# Swaps in an antibody Fv against a Streptomyces phosphopantetheine-binding protein

Target, phosphopantetheine-binding protein from Streptomyces: MNAIQDRVTTILTSKFGVKPEELQGDVVLADLRFDSLALLELALTFSEEFDIFVAHDELSIDHTVIDTVSLVEAKGVSA

Starting Fv, with heavy (HC) and light (LC) chains each numbered sequentially: VH: QVQLVESGGGSVQPGRSLRLSCEASGFTFSESAMHWVRQPPGKGLEWVSSIFLKGKYKAYADSVKGRFTISRDNARNSLYLQMNSLRLEDTAFYYCAKGDLGDGFNIFGFAYWGQGTLVTVSS VL: QSVLTQPPSASGTPGQRVTISCSGSSSNIGLDGAYWYQQLPGTAPKLLIYRSTNRPSGVPDRFSGSRSGTSASLAISGLRSEDEADYYCAALDFSRFLAEVFGTGTKVTVL

Computed backbone of the complex, before any changes:
């Protein structure tokens, strides 16, 4: 289990109202009811939580949850 | 019950400084983005500054950038606005505000406001 | 800096419907819609509508909001004397990280 994936999952369930059963498979943010505001909030949360910078336009509702974990990893965050 | 109480307003001459405080209670302060909004007497609302949960991300209106500094102390449930190099046009009621309607993580849409504190800049 | 444009005033008689427009851009209202605030004389603003159409608990259903493209509208149906106030729209400014922009304000008068 990926430690960054665990932290992203916790952010989604604890702050964004995502239920654990909604995180199955390659779920996309659109299916988790994300919109432009939620993407901005997620970018801000990732930036502060992981001490990185994620611009709001680096996230899209077409991204999977796994894609967001990969984005965080690409910013140089280690588990 | 959410409460936001501003303090630190007063009358000062141009070029002087003031520090505003906002004491918060009735919610988890560290889980809310916080905002300052001002209103010159008899005029409209103007957003001043916002600060995210841990205080790392801050934003400022162009009219105050470089002169005002927003900060927060999550251990004391306190929000601050350090106002330097004050100008006549900074005369206003200053409100602190929070989003988060309690129905999800929504840091915008100012659901709760303080009563405001008056800052008067005059010669 | 962006500002949202509202008519400076609107009026009606008790029982009438009053609408207030708010013009923005694709980088604010066009993305997240609008928020509406009521400010009674001598008081702090009160949130009436968030994200264009939603009412917080305790806001009467005679207040309603809508959005079309980059513009938003607030409607007050069944106008009452206590609705005489200033009304402000607001939106997130997605061209500026973590920023918000307010409208110019509309004074509603009940005749």
């Amino acid at each position: 289990m990926n430690a960054i994936q665990d932290r992203v999952t916790t952010i989604l369930t604890s702050k964004f109202g995502v239920k654990p059963e909604e995180l199955q498979g390659d779920v996309v943010l659109a299916d988790l009811r994300f919109d432009s505001l939620a993407l901005l909030e997620l970018a801000l949360t990732f930036s502060e939580e992981f001490d990185i910078f994620v611009a709001h336009d680096e996230l899209s509702i077409d991204h999977t949850v796994i894609d967001t974990v990969s984005l965080v990893e690409a910013k140089g965050v280690s588990a | 019950q959410v409460q936001l109480v501003e303090s630190g307003g007063g009358s000062v001459q141009p070029g002087r400084s003031l520090r505003l405080s906002c004491e918060a209670s009735g919610f988890t302060f560290s889980e809310s983005a916080m905002h300052w909004v001002r209103q010159p007497p008899g005029k409209g609302l103007e957003w001043v500054s916002s600060i995210f949960l841990k205080g790392k991300y801050k934003a400022y209106a162009d009219s105050v950038k470089g002169r005002f500094t927003i900060s927060r102390d999550n251990a004391r449930n306190s929000l601050y606005l350090q106002m330097n190099s004050l100008r006549l046009e900074d005369t206003a009621f200053y409100y602190c505000a929070k989003g988060d309607l309690g129905d999800g993580f929504n840091i915008f849409g100012f659901a709760y406001w303080g009563q405001g504190t008056l800052v008067t800049v005059s010669s | 800096q962006s500002v949202l444009t509202q008519p400076p005033s609107a009026s009606g008689t008790p029982g009438q419907r009053v609408t207030i427009s708010c013009s923005g851009s694709s980088s604010n209202i066009g993305l997240d819609g609008a928020y509406w605030y009521q400010q009674l004389p001598g008081t702090a603003p009160k949130l009436l509508i968030y994200r264009s159409t939603n009412r917080p608990s305790g806001v009467p259903d005679r207040f309603s909001g809508s959005r079309s493209g980059t513009s938003a509208s607030l409607a007050i149906s069944g106008l009452r004397s206590e609705d005489e106030a200033d009304y402000y729209c607001a939106a997130l400014d997605f061209s500026r990280f973590l920023a918000e922009v307010f409208g110019t304000g509309t004074k509603v008068t009940v005749l």

Every structure and binding outcome here is computed rather than measured.

## HC L53S

Problem: Does HC L53S give better predicted affinity than its parent, the starting design?

Solution: No, poorer. Both residues at this CDR-H2 position hydrogen-bond to target E48 through their backbone. Serine adds another bond to E48, and LC L98 reaches target L44, so the contacts leave the loss unexplained.

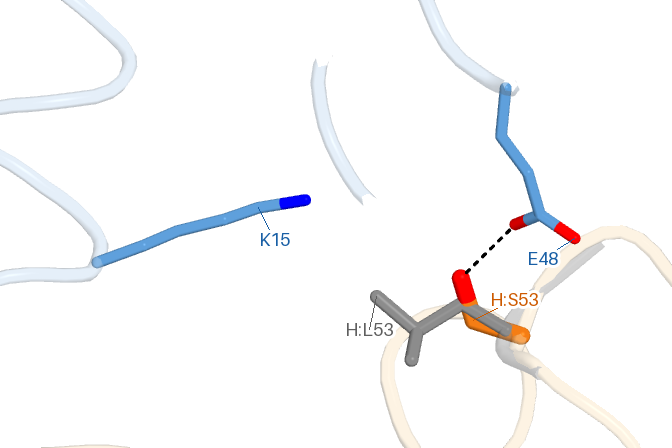
HC L53S near target K15 and E48, with the old side chain gray, the new one orange and target residues blue. Each close-up shows one of several predicted models, with close polar atoms joined by dashes; the discussion ignores those that don't recur across predictions.

## HC Y57Q

Problem: I need a binder at least as good as the parent. Does HC Y57Q clear that bar?

Solution: Yes, it is predicted to surpass it, and becomes the parent. Tyrosine lies against target L44, S47, E48 and F53 and hydrogen-bonds to the I52 backbone. Glutamine keeps the first three contacts and bonds to E48 through its own backbone, while LC L98 gains target L44. A slimmer polar side chain may fit this helix end better.

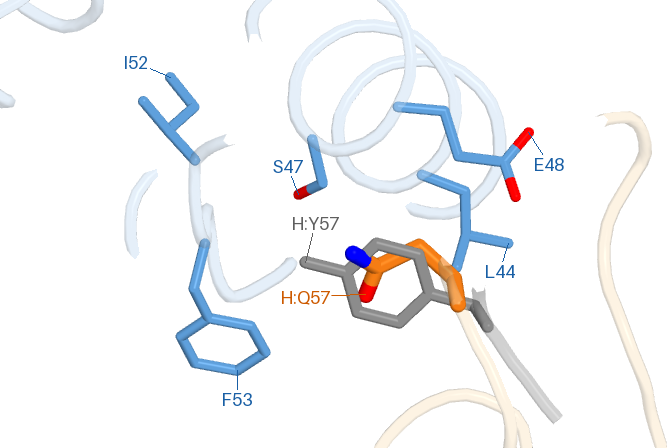
HC Y57Q with target L44, S47, E48, I52 and F53.

## HC K54Y + HC N106W

Problem: Should HC K54Y + HC N106W bind worse than the parent?

Solution: Yes, far worse by prediction. Tyrosine trades lysine's salt bridge with target E49 for a hydrogen bond. In CDR-H3, tryptophan loses asparagine's backbone bond to target E41 and only grazes E41 and T45. Either swap could be responsible.

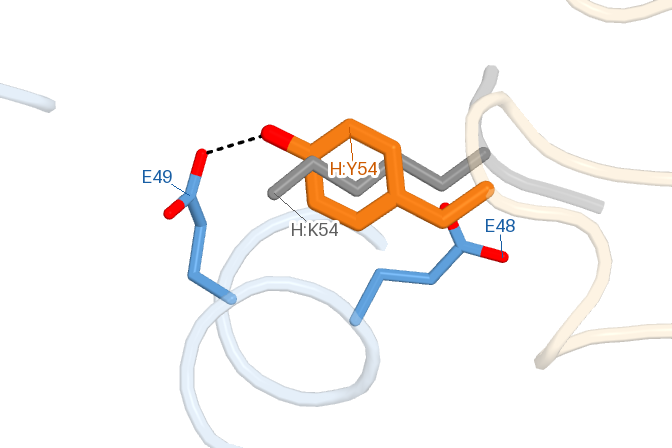
HC K54Y with target E48 and E49.

## HC I107L

Problem: Is HC I107L an improvement or a regression?

Solution: Neither; its modelled binding is on par, and the parent stays. Both isomers rest against target E41 and bond to it through their backbone, so side-chain branching seems to matter little. A new contact between HC F108 and target L44 brings no evident benefit.

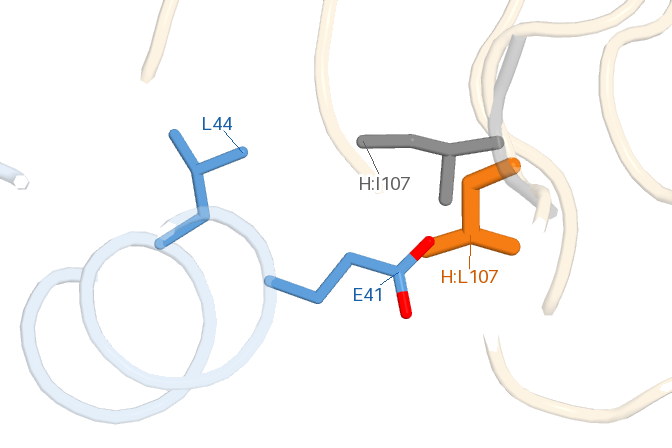
HC I107L with target E41 and L44.

## HC K54D

Problem: Does HC K54D give better affinity than the parent?

Solution: No, far poorer predicted affinity, with no reliable placement on the target. Lysine lies along target E48 and pairs with E49. Aspartate would bring negative charge to these glutamates, probably replacing attraction with repulsion.

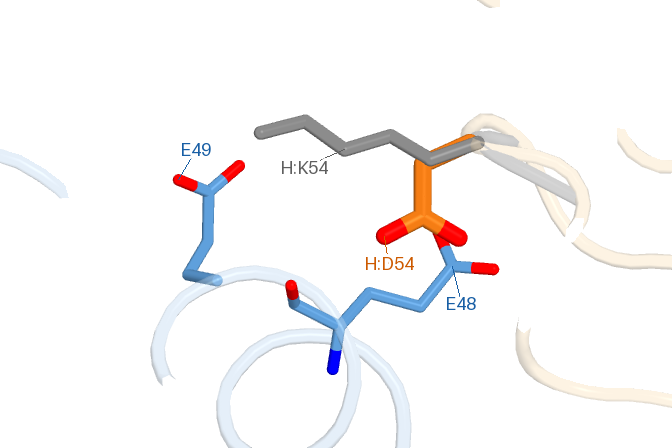
HC K54D laid onto the parent's pose, with target E48 and E49.

## HC F52G

Problem: Does HC F52G at least match the parent?

Solution: No, it is predicted to fall short. Phenylalanine covers target L44 and E48, whereas glycine only brushes target D51 in an altered pose. The ring probably helps seat CDR-H2 on the helix.

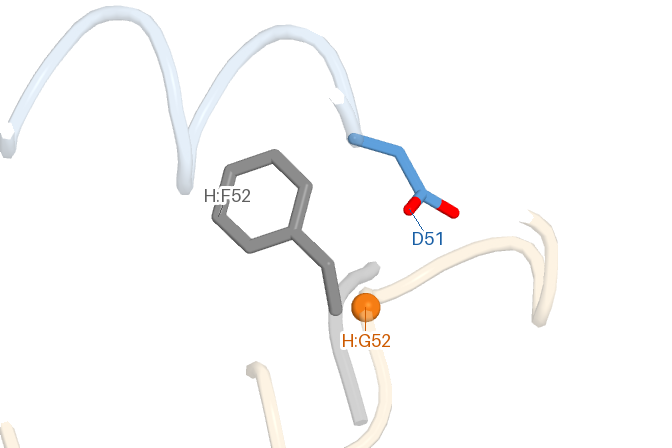
HC F52G near target D51, with the parent laid onto the new pose.

## HC S32Y + HC Q57Y

Problem: Should we expect HC S32Y + HC Q57Y to bind worse than the parent?

Solution: Yes, much worse in the model. Neither residue at HC 32, in CDR-H1, touches the target consistently. Tyrosine at HC 57 regains the bond to the target I52 backbone but loses the L44 contact and the bond to E48. This reversal of an earlier gain probably contributes, though HC S32Y may too.

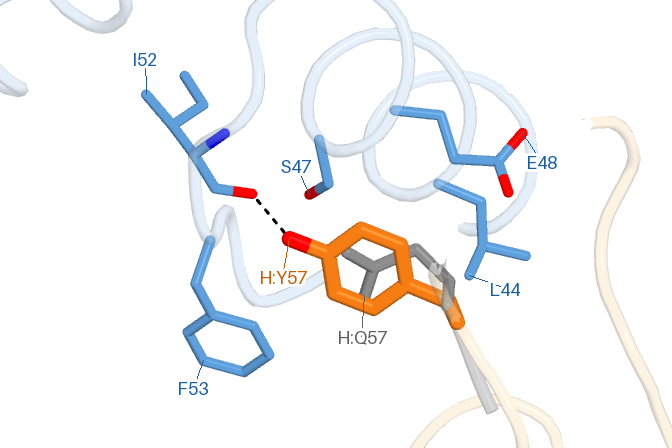
HC Q57Y with target L44, S47, E48, I52 and F53.

## HC L53K

Problem: In terms of binding, does HC L53K improve on the parent or regress?

Solution: It is a large predicted regression. Lysine forms a salt bridge with target E49, but the backbone bond to E48 disappears and the pose changes. Since serine also fares poorly, leucine may help shape the loop in a way polar residues cannot.

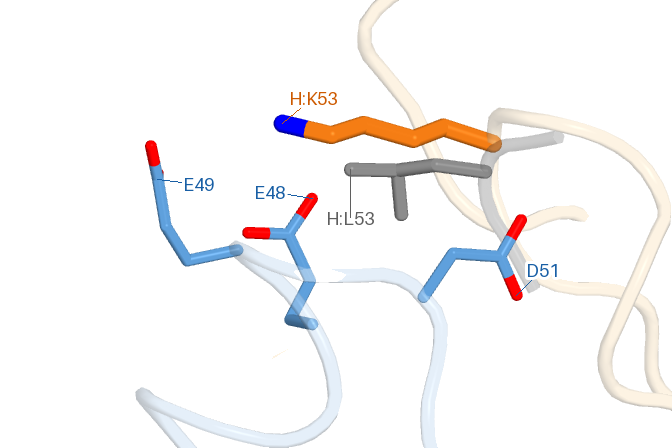
HC L53K near target E48, E49 and D51, with the parent laid onto the new pose.

## HC F52R

Problem: Does HC F52R raise affinity over the parent?

Solution: No, computed affinity is far poorer. Arginine keeps the contacts with target L44 and E48 and adds salt bridges to E41 and E48. However, HC L53 and HC K54 lose their backbone bonds to E48, and HC K54 loses its bridge to E49. New bonds to E48 from HC K54 and HC Q57 apparently cannot compensate.

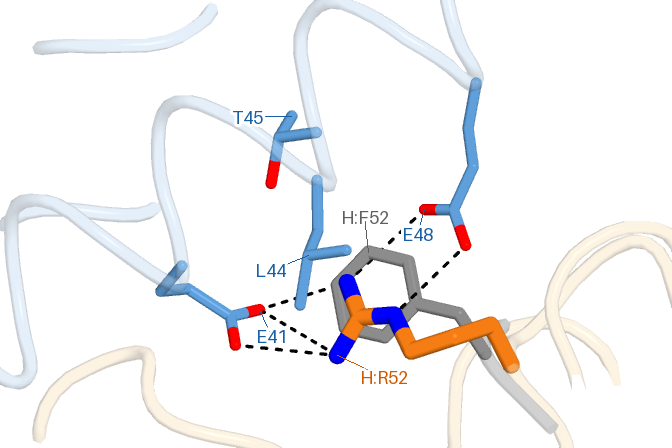
HC F52R with target E41, L44, T45 and E48.

## LC L98F

Problem: Is LC L98F at least as good as the parent?

Solution: Yes, it is predicted to be better, and is carried forward. Both residues at this CDR-L3 position touch target L44, and neighboring LC F97 now reaches target H56. The larger ring plausibly fills out the hydrophobic interface.

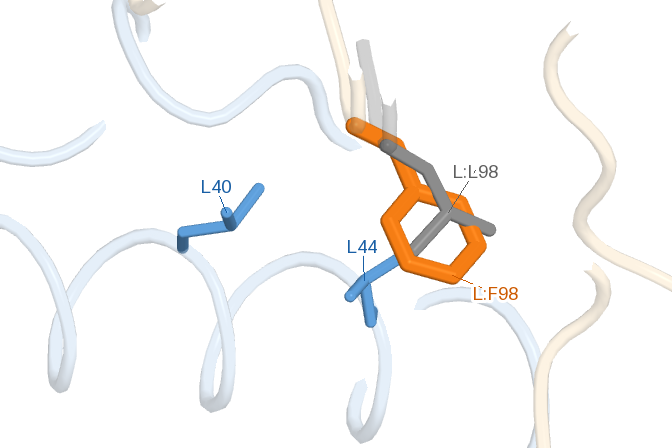
LC L98F with target L40 and L44.

## HC F52Y

Problem: In deciding what to keep, should we expect HC F52Y to bind worse than the parent?

Solution: No, predicted binding is about the same, so phenylalanine stays. Tyrosine preserves the packing against target L44 and E48 and adds hydrogen bonds to K15, E41 and T45. These may only repay the cost of taking its hydroxyl out of water.

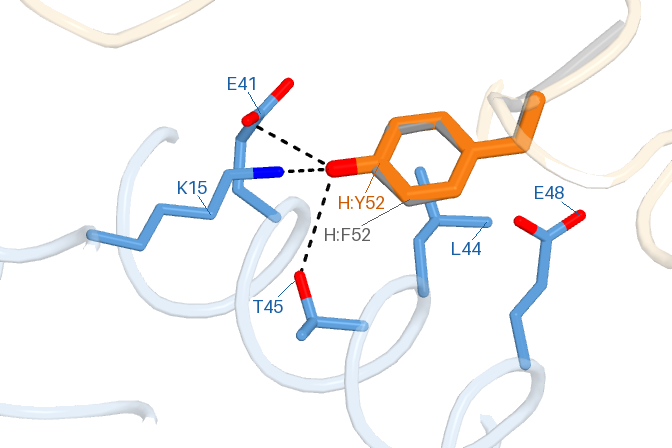
HC F52Y with target K15, E41, L44, T45 and E48.

## HC F108N

Problem: Is HC F108N an improvement or a regression?

Solution: A severe regression in the prediction, which finds no dependable pose. Phenylalanine in CDR-H3 sits against target L37 and L40, and a small polar amide is probably a poor partner for these leucines.

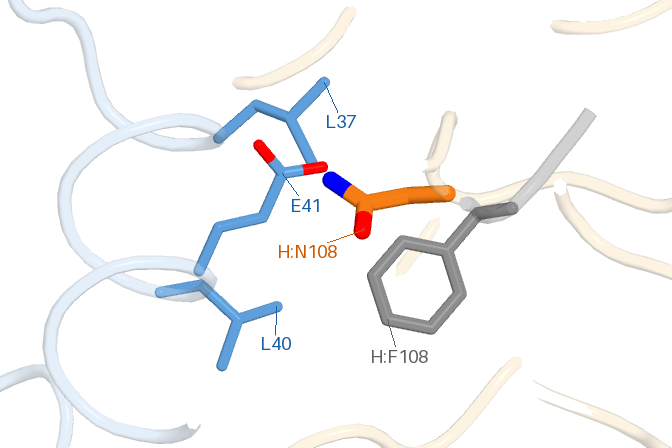
HC F108N laid onto the parent's pose, with target L37, L40 and E41.

## HC F52R with LC F98 in place

Problem: Does HC F52R give better affinity now that the parent carries LC F98?

Solution: No, predicted affinity is again far poorer. Arginine bridges to target E41 and E48, but HC K54 loses its bridge to E49, and both it and HC G55 lose their backbone bonds to E48. HC K54 bonds to the E48 backbone instead. Arginine seems to upset the loop's grip in either parent.

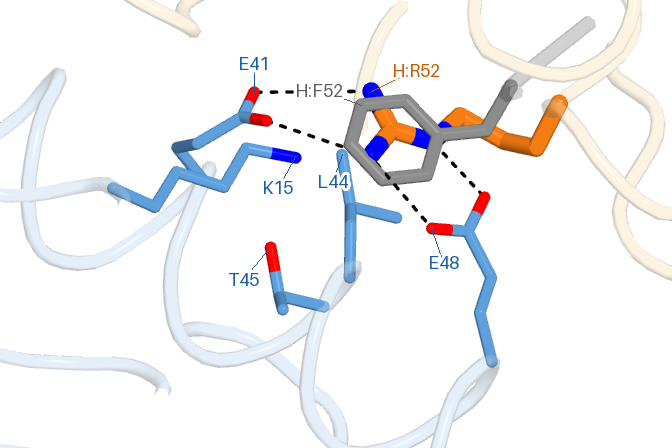
HC F52R with target K15, E41, L44, T45 and E48.

## LC F94P

Problem: I need to match the parent or beat it. Does LC F94P qualify?

Solution: No, it is predicted to fall far short. Phenylalanine in CDR-L3 spans target S36, L37 and L40. Proline keeps the backbone bond to target H56 but touches only that residue, while LC F97 loses H56 and LC R51 loses L37. Lost hydrophobic cover is a likely cause, perhaps along with a constrained loop.

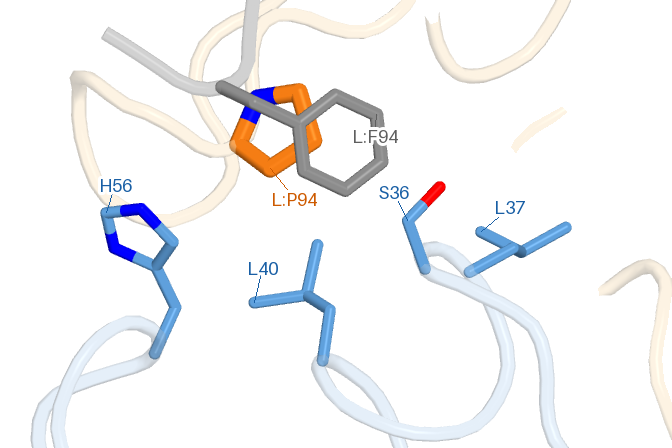
LC F94P with target S36, L37, L40 and H56.

## HC F105L + LC L31F

Problem: Should HC F105L + LC L31F bind worse than the parent?

Solution: Yes, worse by prediction. Leucine at HC 105 keeps target F16 and gains A38, but gives up K15 and E41. In CDR-L1, LC F31 turns a glancing touch on target S36 into packing, while LC F94 loses S36 and L37. The two rings may compete, but neither swap is tested alone.

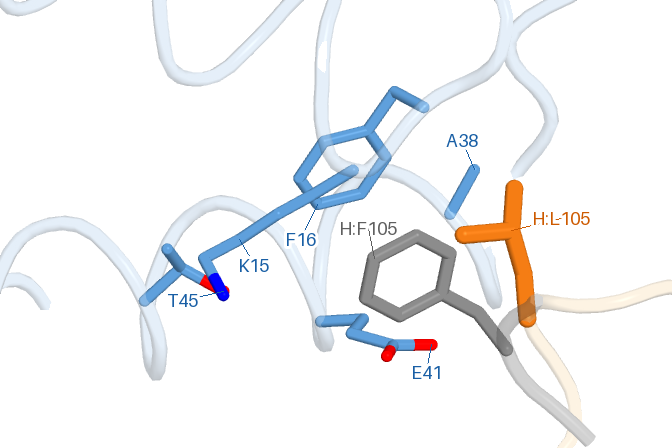
HC F105L with target K15, F16, A38, E41 and T45.

## HC G55E

Problem: Does HC G55E mark an improvement or a regression?

Solution: A large predicted regression, with no trustworthy docking arrangement. Glycine's backbone bonds to target E48. Glutamate would put like charge nearby and may also resist a turn shape that glycine adopts easily.

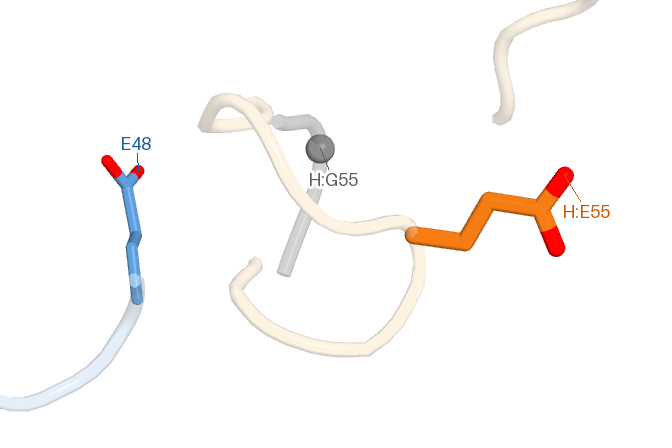
HC G55E laid onto the parent's pose, with target E48.

## HC D100G + HC F108M

Problem: Does HC D100G + HC F108M give better affinity than the parent?

Solution: Yes, better predicted affinity, and both swaps are kept. HC 100 has no lasting target contact before or after. Methionine keeps target L37 but releases L40, and HC I107 now covers both, while LC F94 loses L37. CDR-H3 may repack more comfortably, or shedding a negative charge may help against this acidic target. Neither swap can be credited alone.

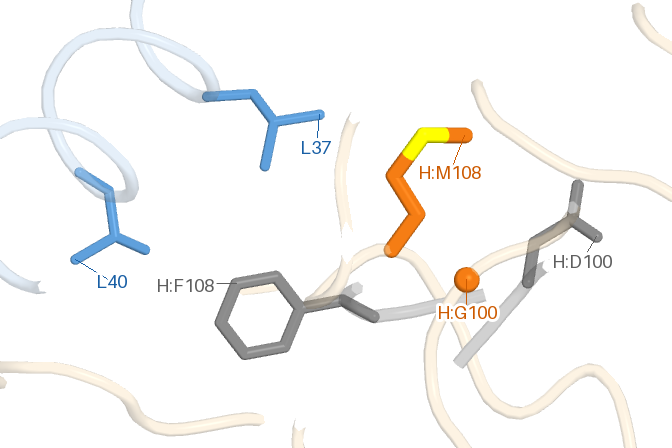
HC D100G + HC F108M with target L37 and L40.

## HC F52R + LC F94L

Problem: Does HC F52R + LC F94L do at least as well as the parent?

Solution: No, it is expected to fall far short. Arginine bridges to target E41 and E48 but sits near the positive K15, and HC G55 and HC K56 lose their backbone bonds to E48. LC L94 still touches target L40 and H56 but loses S36 and the bond to H56. Arginine's earlier results make it a suspect, and leucine's share is unknown.

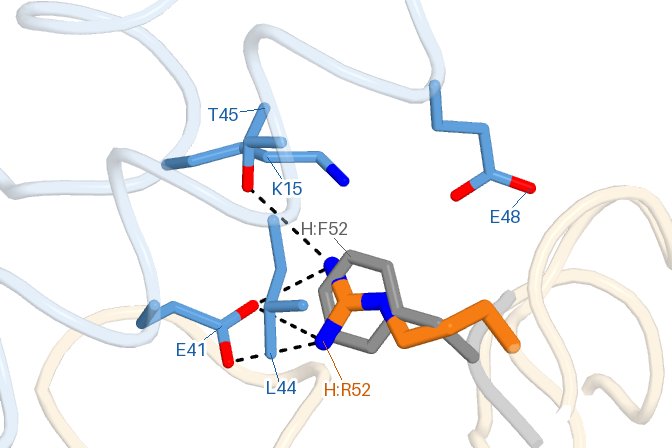
HC F52R with target K15, E41, L44, T45 and E48.

## What this target wants from a binder

The best design carries HC Y57Q + HC D100G + HC F108M + LC L98F. It is predicted to bind far better than the starting design, with a confidently modelled interface.

Final sequence: VH: QVQLVESGGGSVQPGRSLRLSCEASGFTFSESAMHWVRQPPGKGLEWVSSIFLKGKQKAYADSVKGRFTISRDNARNSLYLQMNSLRLEDTAFYYCAKGGLGDGFNIMGFAYWGQGTLVTVSS VL: QSVLTQPPSASGTPGQRVTISCSGSSSNIGLDGAYWYQQLPGTAPKLLIYRSTNRPSGVPDRFSGSRSGTSASLAISGLRSEDEADYYCAALDFSRFFAEVFGTGTKVTVL

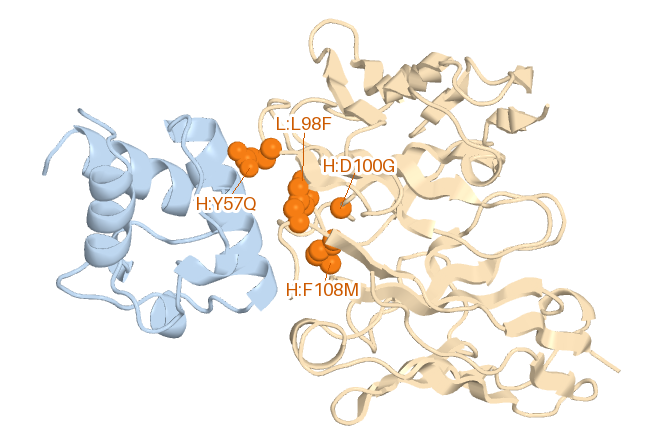
The whole final complex, with the target pale blue, the binder pale orange and side chains that differ from the start as orange spheres.

The predictions favor a CDR-H2 whose backbone, from HC 53 to HC 57, hydrogen-bonds to target E48. They favor an aromatic ring at HC 52 over target L44, leucine at HC 53, glycine at HC 55 and glutamine at HC 57. Lysines at HC 54 and HC 56 pair with target E49 and D51, though only the first is tested.

On target L37, L40 and L44, the predictions favor hydrophobic side chains: phenylalanines at LC 94 and LC 98 alongside the untested LC F97, isoleucine or leucine at HC 107, and methionine or phenylalanine at HC 108. At the edges, HC F105 covers target F16 and E41, and the untested LC R51 pairs with target D35.

The predictions disfavor acids at HC 54 or HC 55, glycine at HC 52, asparagine at HC 108 and proline at LC 94. They also disfavor arginine at HC 52 and lysine at HC 53, whose new salt bridges come with lost backbone bonds to target E48.